Changing an antibody Fv against ribosomal protein uL29

An arginine on a helix of the target sits among the loops of the antibody's light chain, with aromatic rings against it and backbone hydrogen bonds holding it. The target is large ribosomal subunit protein uL29 from Chlamydiota, and the binder is an antibody Fv. All structures and binding outcomes here are computed, not measured.

Target sequence: MARAKKKQEEKDQSIDELRAAAAALDREIFQLRNELSMQKKLEKPHLLKVKRKEKARVLTTITLKQKGVA

Starting design: VH: EVQLVESGGGLVQPGGSLRLSCAASGFTITYAYLHWVRQAPGKGLEWVASILPVIGSTYYADSVKGRFTISADTSKNTAYLQMNSLRAEDTAVYYCARLVPRGGGASPLGLHYWGQGTLVTVSS VL: DIQMTQSPSSLSASVGDRVTITCRASQSIGNFLAWYQQKPGKAPKLLIYSASSLESGVPSRFSGSRSGTDFTLTISSLQPEDFATYYCQQDYITPATFGQGTKVEIK

The predicted pose of the binder on its target:
């Protein structure tokens, strides 16, 4: 019984950790979009696509963990 | 409960290689953001590398790009730092660290969990 | 990269003194700032997260505050066990940079 409660706490913390990662990727995407808007180009043009893809994978992982699949 | 234990430090010559391990217990590293932070003797803290194993994302400080590789073996619940082409300035205590999420997802989380550190000495 | 400029580099204070340490971020980082305490030979210990939130188990004499890009760690009444080096860290954007540290010495 105590192990089931501890396992649920670990699952909740993992989801919260993934949410923090997604929020961090949002901040990086925002900074890249600001750079593009102000300078009409990016120093590293591939990063915007990479960060968006990483965010999408993090969000998918959160959904799967909430449903008990992952 | 949550523990991080570093190992693999030692004395190595310049140009040499060393692999550090961070064995985790009390949580599953697959979904955790894991970090390596180092501290040269008498100096401050420097972030080195991070990994999010579930999606395979890795990040490196400019000072170590191309020389260091962070990885994870989720079946062993262990992260690694492969250090190649070592230099004297890589001499440091290397810590493994993890964030503590506070709910909501958007809030800053600071590094709550740290290992004891492992010393790497790069000396001719 | 976001630079964190920490001041002072060191200070000496007596037990009971109010101690203030500052960090300045080179750009806006919101509340994405943490404070750590480190004693010799030990790993850093998280004191403050989200600029002003006290970590569990940390004495209430520690507090954090923000004014724009300036962040302050305050120890309201310095105790002998507070002899340590203090670091700020921003985790707004990668690389999650640390300040240079402030060594607090007890007179």
């Amino acid at each position: 019984m105590a192990r089931a409660k501890k396992k649920q706490e670990e699952k909740d913390q993992s989801i919260d950790e993934l949410r923090a990662a997604a929020a961090a990727l949002d901040r990086e995407i925002f900074q890249l979009r600001n750079e593009l808007s102000m300078q009409k180009k990016l120093e590293k043009p591939h990063l915007l696509k990479v960060k968006r893809k990483e965010k999408a994978r993090v969000l998918t992982t959160i959904t799967l963990k909430q449903k008990g699949v992952a | 409960e949550v523990q991080l234990v570093e190992s693999g430090g030692g004395l190595v010559q310049p140009g040499g290689s060393l692999r550090l391990s961070c064995a985790a217990s009390g949580f599953t590293i697959t979904y955790a953001y894991l970090h390596w932070v180092r501290q040269a003797p008498g100096k401050g803290l420097e972030w080195v590398a991070s990994i999010l194993p579930v999606i395979g994302s890795t990040y490196y400080a400019d000072s170590v790009k191309g020389r260091f590789t962070i990885s994870a073996d989720t079946s062993k619940n262990t992260a690694y730092l492969q250090m190649n082409s070592l230099r004297a300035e890589d001499t440091a205590v290397y810590y493994c660290a993890r964030l503590v999420p506070r709910g909501g997802g958007a809030s800053p989380l600071g590094l709550h969990y740290w290992g004891q550190g492992t010393l790497v000495t790069v000396s001719s | 990269d976001i630079q964190m400029t920490q001041s002072p580099s060191s200070l000496s204070a007596s037990v009971g003194d109010r101690v203030t340490i500052t960090c300045r971020a080179s750009q806006s980082i919101g509340n994405f700032l943490a404070w750590y305490q480190q004693k010799p030979g030990k790993a850093p210990k998280l004191l403050i997260y989200s600029a002003s939130s006290l970590e569990s188990g940390v004495p209430s004499r520690f507090s954090g505050s923000r004014s724009g890009t300036d962040f302050t760690l305050t120890i309201s009444s310095l105790q002998p066990e507070d002899f340590a080096t203090y670091y700020c860290q921003q985790d707004y954007i990668t690389p999650a940079t640390f300040g240079q540290g402030t060594k607090v010495e007890i007179k």

Numbering is sequential along each chain. Binder residues are marked heavy or light, and the rest belong to the target. The arginine is Arg27, and the light chain also meets Glu28 and Gln31 beside it. The heavy chain covers the helical surfaces around Glu17 and from Glu54 to Lys65. Each round starts from the baseline, the best design so far.

Round 1. Heavy Val54 to Ser, heavy Arg98 to Asn and light Asp91 to Trp, placed in the starting design, shift predicted binding very unfavorably. In the baseline, heavy Val54 in CDR-H2 rests on target Thr61, heavy Arg98 in CDR-H3 forms a salt bridge with Glu17, and light Asp91 in CDR-L3 has a backbone hydrogen bond to Arg27. The variant cannot be placed reliably. Lost charge pairing, lost packing and added bulk are all plausible causes.

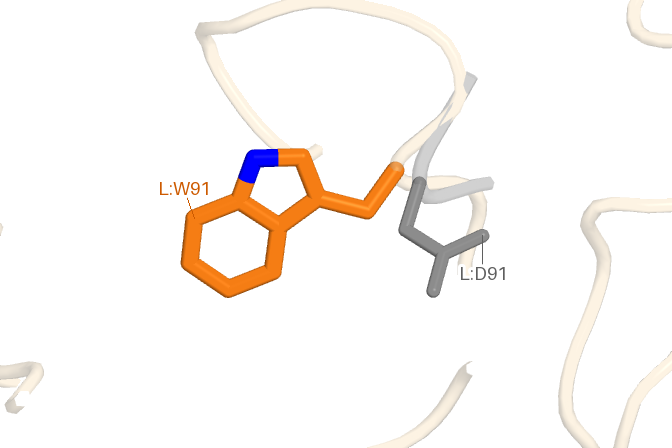
Light Asp91 to Trp on the earlier design's pose, with the old side chain gray and the new one orange; target residues, blue in close-ups, are too distant to draw here. These views use one predicted model apiece and draw its polar contacts as dashes; the text goes by what most predictions agree on, which may be fewer bonds.

Round 2. The computed call for heavy Tyr59 to Gln is a gain. This CDR-H2 tyrosine hydrogen bonds to target Glu54, whereas the glutamine only grazes Lys51. A smaller, flexible polar side chain may suit this charged patch, but the contacts do not explain the improvement. The change enters the baseline.

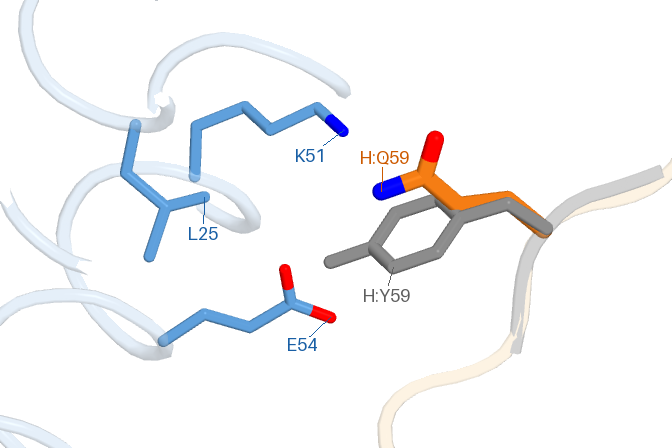
Heavy Tyr59 to Gln, with target Leu25, Lys51 and Glu54.

Round 3. Bearing heavy Leu99 to Ala, heavy Leu109 to Phe and light Asp91 to Thr, the binder is predicted to bind more strongly. In CDR-H3, heavy Leu109 lies against target Ala20, while its replacement lies against Ala24. Heavy Pro108 now meets both alanines, and heavy Pro101 reaches Ala20. Alanines leave a helix face open, so rings can plausibly settle close to it.

Heavy position 99 only brushes Glu17 before and after, and light Thr91 gives up the backbone hydrogen bond to Arg27. Heavy Tyr33 loses its backbone bond to Glu17, and packing fades between heavy Leu52 and Leu18 and between heavy Pro101 and Gln13. No single change can take the credit, and all three carry forward.

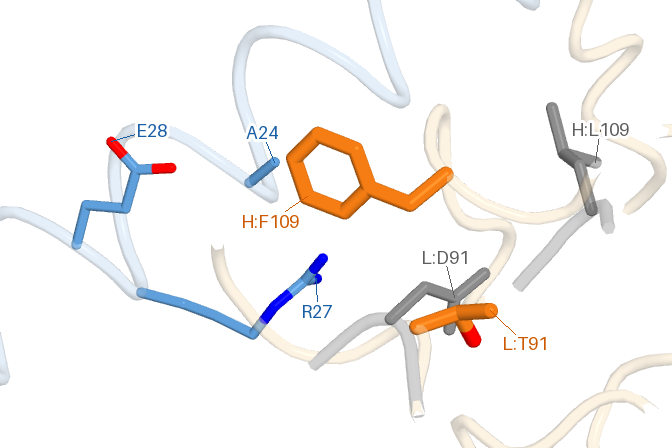
Heavy Leu109 to Phe and light Asp91 to Thr, with the old binder laid onto the new pose beside target Ala24, Arg27 and Glu28.

Round 4. Heavy Pro101 to Lys and light Tyr92 to Glu together yield a looser binder in the model. The proline's packing against target Glu17 and Ala20 gives way to a faint lysine contact with Gln13. Light Glu92 keeps the tyrosine's contacts with Arg27, but light Ile93 comes off that arginine. A new salt bridge from heavy Arg102 to Asp16 does not make up the difference, which suggests that complementary charges are a poor trade for this packing. The baseline stays.

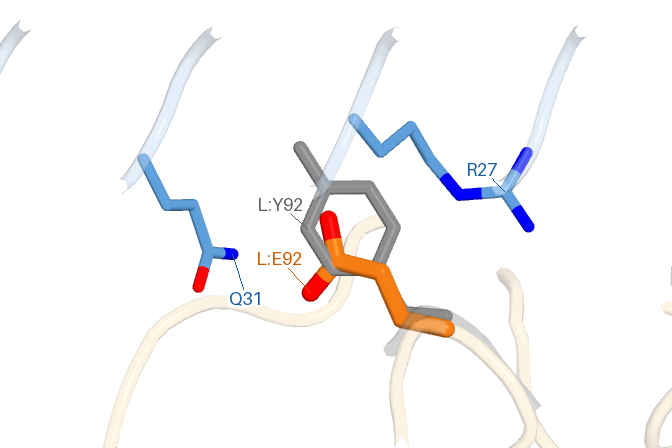
Light Tyr92 to Glu, with target Arg27 and Gln31.

Round 5. Light Thr94 to Asp, placed in the baseline, shifts predicted binding unfavorably. The CDR-L3 threonine hydrogen bonds to target Glu28. Aspartate loses that bond and sets one carboxylate near another, so repulsion is a likely cause. The change is dropped.

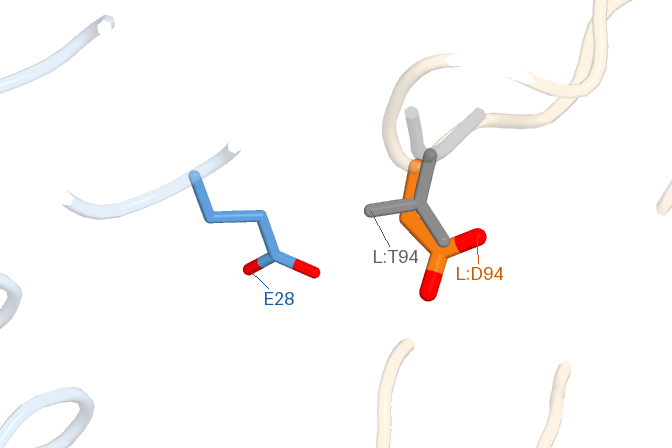
Light Thr94 to Asp, with target Glu28.

Round 6. The computed call for heavy Ala32 to Gly with light Thr94 to Arg is a gain. The arginine lies along target Glu28, forming a salt bridge and a backbone hydrogen bond, although it also approaches the like charge of Lys51. Heavy Gln59 gains a hydrogen bond to Lys51, and light Thr91 gains a backbone bond to Arg27. Heavy position 32, in CDR-H1, only skims Glu17 either way. The salt bridge is an appealing explanation, but this round cannot separate the changes. Both join the baseline.

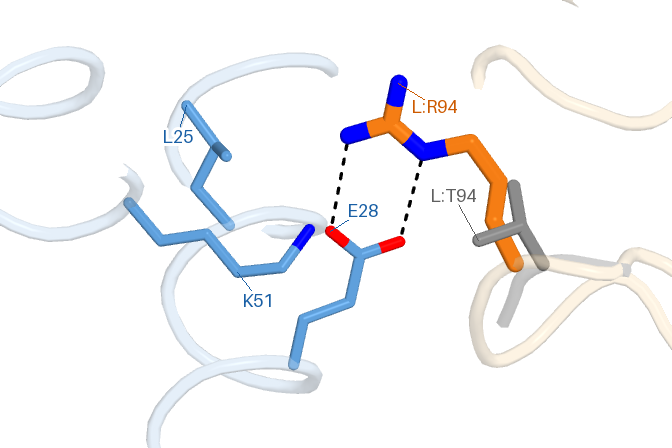
Light Thr94 to Arg, with target Leu25, Glu28 and Lys51.

Round 7. With heavy Gly32 to Leu, heavy Ile55 to Thr and heavy Val100 to Ile, the binder is expected to bind less strongly. Heavy Leu32 now presses on target Glu17, and heavy Ile100 has no lasting contact. In CDR-H2, heavy Thr55 touches Arg57 and Val58 but lacks the isoleucine's packing against Glu54 and backbone bond to Arg57. Backbone bonds to Gln13 and Arg27 also go, while light Arg94 gains a salt bridge to Glu54. A poorer CDR-H2 fit may contribute. None of the changes is kept.

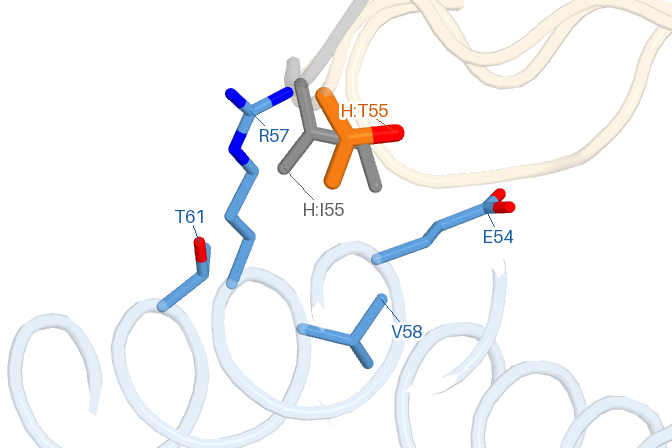
Heavy Ile55 to Thr, with target Glu54, Arg57, Val58 and Thr61.

Round 8. Heavy Leu52 to Arg and heavy Phe109 to Met yield a far looser binder by prediction. No dependable bound arrangement emerges. Heavy Leu52, in CDR-H2, sits just within reach of target Ala21 and Val58, a nonpolar setting that probably suits a long charged side chain badly. Methionine also removes the ring on Ala24, so either change may be responsible. Both are discarded.

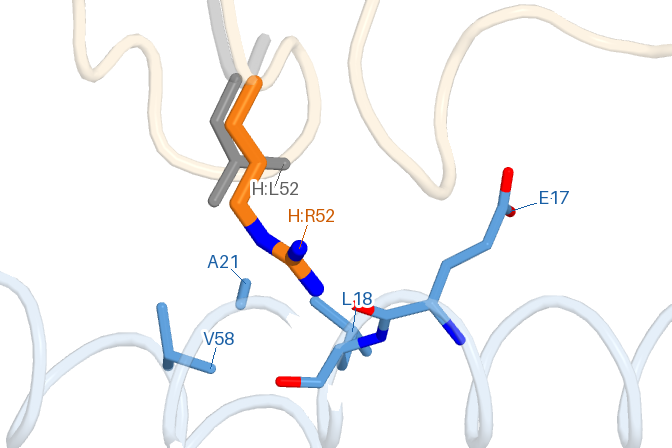
Heavy Leu52 to Arg on the earlier design's pose, with target Glu17, Leu18, Ala21 and Val58.

Round 9. Heavy Phe109 to Trp, placed alone in the baseline, moves modelled binding unfavorably. Either ring rests on target Ala24, but heavy Pro101 loses its backbone hydrogen bond to Gln13. The larger indole may nudge CDR-H3 out of place, though the contacts offer little explanation. Phenylalanine stays.

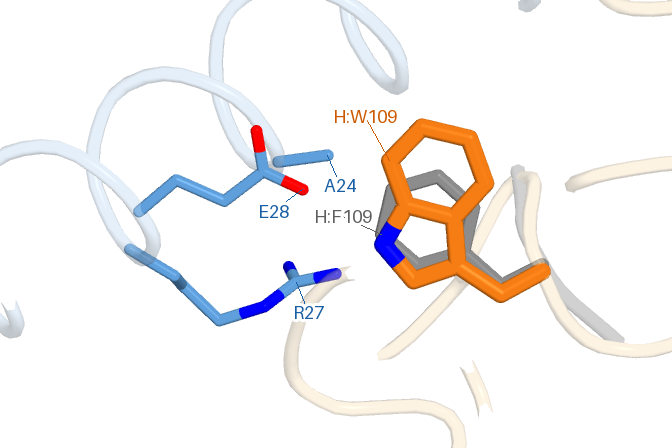
Heavy Phe109 to Trp, with target Ala24, Arg27 and Glu28.

Round 10. The computed call for heavy Tyr31 to Ser, heavy Ile55 to His and light Ile93 to His is a large loss. In the baseline, heavy Tyr31 in CDR-H1 spans target Ser14, Leu18, Thr61 and Lys65. Heavy Ile55 lies on Glu54 and Arg57, and light Ile93 on Arg27, Glu28 and Gln31. Long polar side chains have hydrocarbon stems that isoleucine can cover. The variant has no trustworthy pose, perhaps because these separate patches are disturbed at once, and it is set aside.

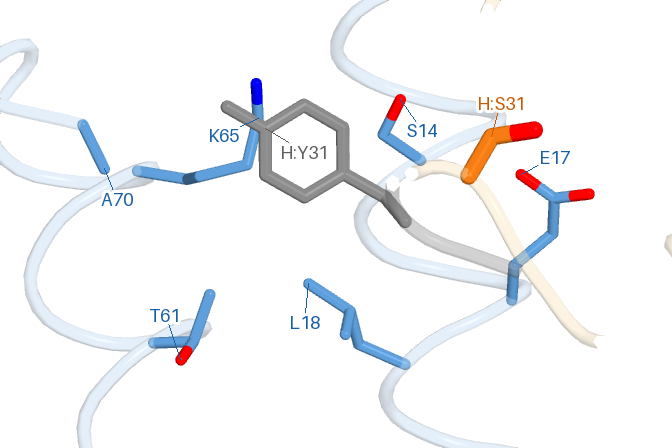
Heavy Tyr31 to Ser on the earlier design's pose, with target residues including Ser14, Leu18, Thr61 and Lys65.

Round 11. Bearing light Arg94 to Thr, the binder is predicted to bind with about the same strength. A hydrogen bond to target Glu28 replaces the arginine's salt bridge and packing. The hydrogen bonds from heavy Gln59 to Lys51 and heavy Pro101 to Gln13 disappear, as does a salt bridge from heavy Asp62 to Lys44. The arginine thus looks dispensable, which suggests that heavy Gly32 matters more in round 6 than its faint contact implies. The baseline keeps light Arg94.

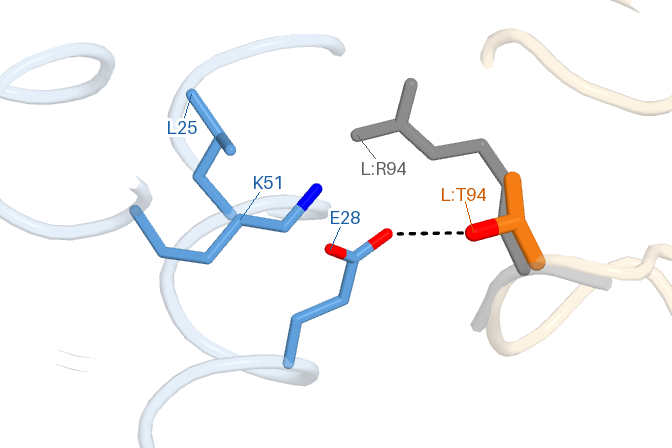
Light Arg94 to Thr, with target Leu25, Glu28 and Lys51.

Round 12. Heavy Arg98 to Lys, heavy Ala106 to Lys and light Tyr92 to Trp yield a binder modelled as roughly equivalent to the baseline. Heavy Lys98 preserves the salt bridge to target Glu17, while heavy Lys106 finds no stable partner. Light Trp92 holds Arg27 as before, and adds packing with Phe30 and a hydrogen bond to Gln31. However, heavy Pro108 and heavy Phe109 leave Ala24, and heavy Gln59 loses its bond to Lys51. Gains and losses may cancel, and nothing carries forward.

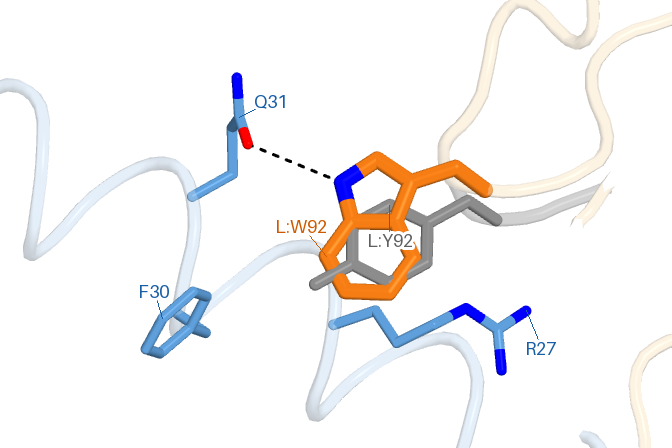
Light Tyr92 to Trp, with target Arg27, Phe30 and Gln31.

Round 13. Heavy Tyr31 to Leu, heavy Val54 to Phe and light Phe32 to Glu shift predicted binding sharply for the worse. Of the tyrosine's partners, heavy Leu31 retains only target Lys65, although heavy Phe54 extends from Thr61 to Leu18 and Val58. In CDR-L1, light Glu32 scarcely reaches Arg27, where the phenylalanine packs, and backbone bonds to Gln13 and Arg27 are lost. An aromatic face may serve this arginine better than an opposite charge, but the effects are entangled. The baseline stands.

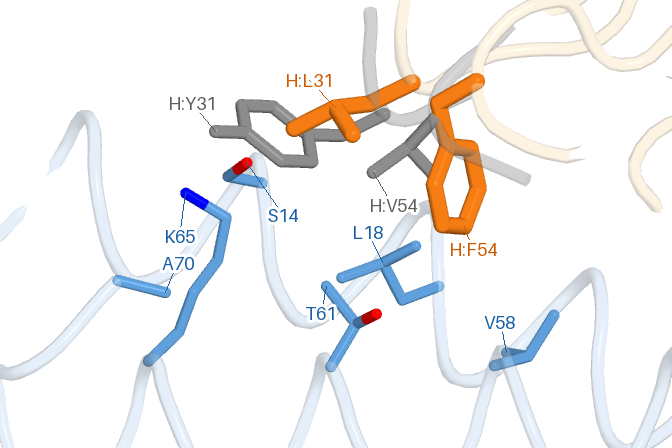
Heavy Tyr31 to Leu and heavy Val54 to Phe, with target residues including Leu18, Val58, Thr61 and Lys65.

Round 14. The computed call for heavy Tyr31 to Leu, heavy Ser57 to Asp and heavy Arg102 to Tyr is a large loss. The variant's position is too uncertain to read contacts from. The broad packing of heavy Tyr31 is again at risk, and in CDR-H2 an acid replaces the serine that hydrogen bonds to target Glu54, possibly causing repulsion. Heavy Arg102 only grazes Gln13 and Asp16 in the baseline. All three changes are dropped.

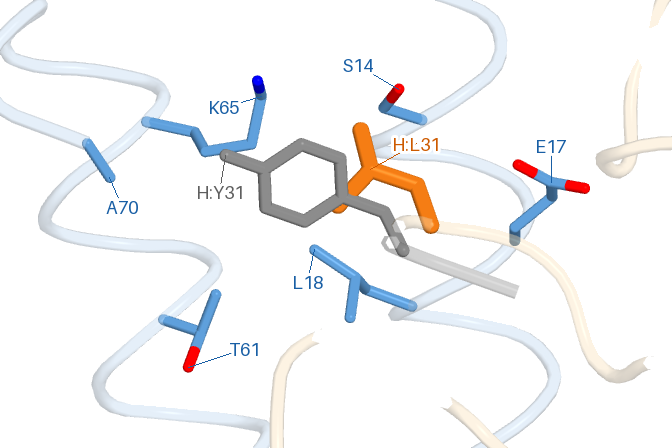
Heavy Tyr31 to Leu on the earlier design's pose, with target residues including Ser14, Leu18, Thr61 and Lys65.

Round 15. Carrying heavy Tyr33 to Leu, heavy Gly103 to Phe and light Arg94 to Lys, the binder is expected to bind less strongly. Heavy Leu33 loses the tyrosine's contact with target Ala21, and heavy Phe103 in CDR-H3 finds no steady partner. Light Lys94 keeps the positive charge yet hardly meets Glu28. Heavy-chain contacts with Lys44, Lys51 and Glu54 also thin out. Since light position 94 tolerates threonine, the missing tyrosine may be part of the cause. The baseline is unchanged.

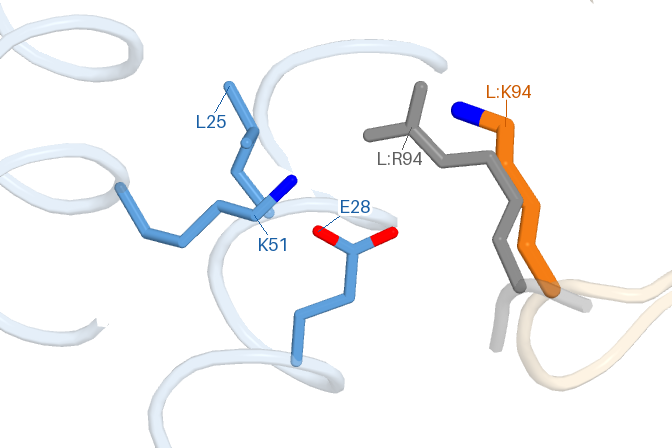
Light Arg94 to Lys, with target Leu25, Glu28 and Lys51.

Round 16. Heavy Tyr33 to Ile, heavy Ile55 to Ser and light Arg94 to Tyr yield a looser binder in the model. Heavy Ile33 still covers target Ala21, but heavy Ser55 only brushes Arg57 and light Tyr94 only brushes Glu28. Polar links to Gln13, Lys44 and Lys51 vanish, as they do without cost in round 11. Reduced packing at heavy position 55 is a plausible contributor, in line with rounds 7 and 10. These changes are not kept.

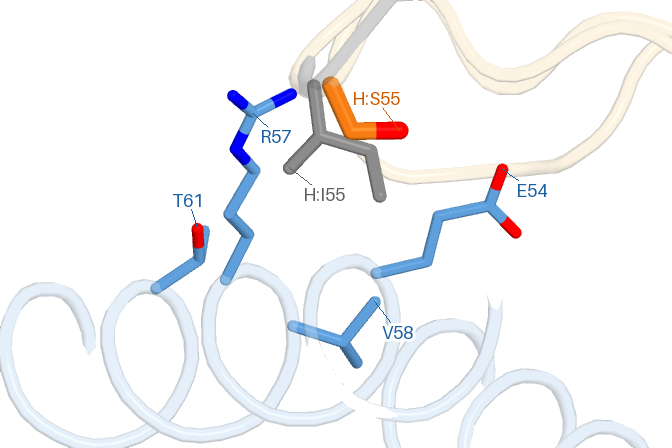
Heavy Ile55 to Ser, with target Glu54, Arg57, Val58 and Thr61.

Round 17. Light Gln27 to Tyr, placed in the baseline, leaves predicted binding about where it is. This CDR-L1 position keeps its hydrogen bond to target Gln31, and the ring adds packing there. Backbone bonds from heavy Pro101 to Gln13 and light Thr91 to Arg27 drop out, perhaps offsetting that addition. Glutamine stays.

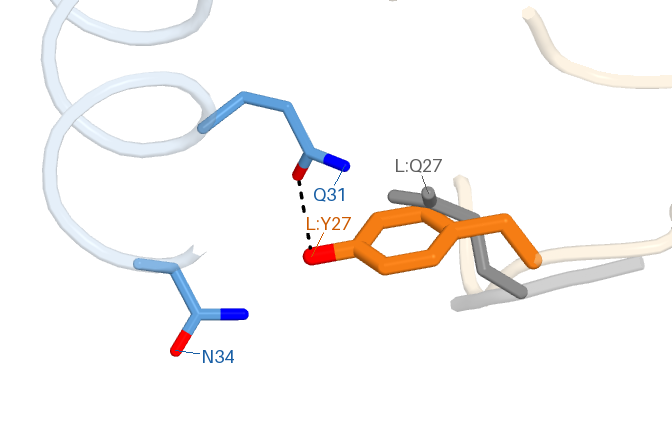
Light Gln27 to Tyr, with target Gln31 and Asn34.

The best design overall is the baseline from round 6. It carries heavy Ala32 to Gly, heavy Tyr59 to Gln, heavy Leu99 to Ala, heavy Leu109 to Phe, light Asp91 to Thr and light Thr94 to Arg. Its predicted binding is far better than that of the starting design, and its interface is modelled with confidence.

Final design: VH: EVQLVESGGGLVQPGGSLRLSCAASGFTITYGYLHWVRQAPGKGLEWVASILPVIGSTQYADSVKGRFTISADTSKNTAYLQMNSLRAEDTAVYYCARAVPRGGGASPFGLHYWGQGTLVTVSS VL: DIQMTQSPSSLSASVGDRVTITCRASQSIGNFLAWYQQKPGKAPKLLIYSASSLESGVPSRFSGSRSGTDFTLTISSLQPEDFATYYCQQTYIRPATFGQGTKVEIK

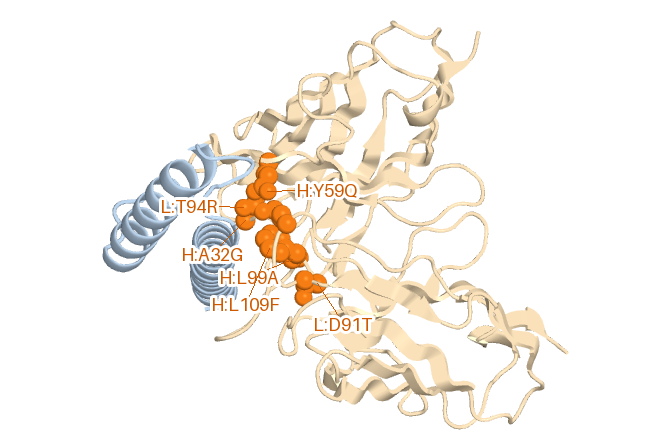
The whole final complex, with the target pale blue, the binder pale orange and the side chains that differ from the start as orange spheres.

The predictions favor a binder that lays rings and branched side chains along the target's helices. Heavy Tyr31 bridges the surfaces around Leu18 and Thr61, heavy Tyr33 covers Ala21, and heavy Ile55 covers Glu54 and Arg57. Every variant replacing one of them fares worse, though always alongside other changes. Over Ala20 and Ala24, the favored arrangement has heavy Pro101, heavy Pro108 and heavy Phe109, with phenylalanine preferred to tryptophan. Around Arg27, it has light Phe32, light Ile93 and an aromatic residue at light position 92.

Among polar positions, the predictions favor glutamine over tyrosine at heavy 59. They also support keeping a positive charge at heavy 98 for Glu17, serine at heavy 57 for Glu54, and arginine or threonine at light 94 for Glu28. The clearest thing to avoid is an acid facing Glu28. With less certainty, they also disfavor acids in place of the rings around Arg27, a charge at heavy 52, and smaller side chains at heavy 31 and heavy 55.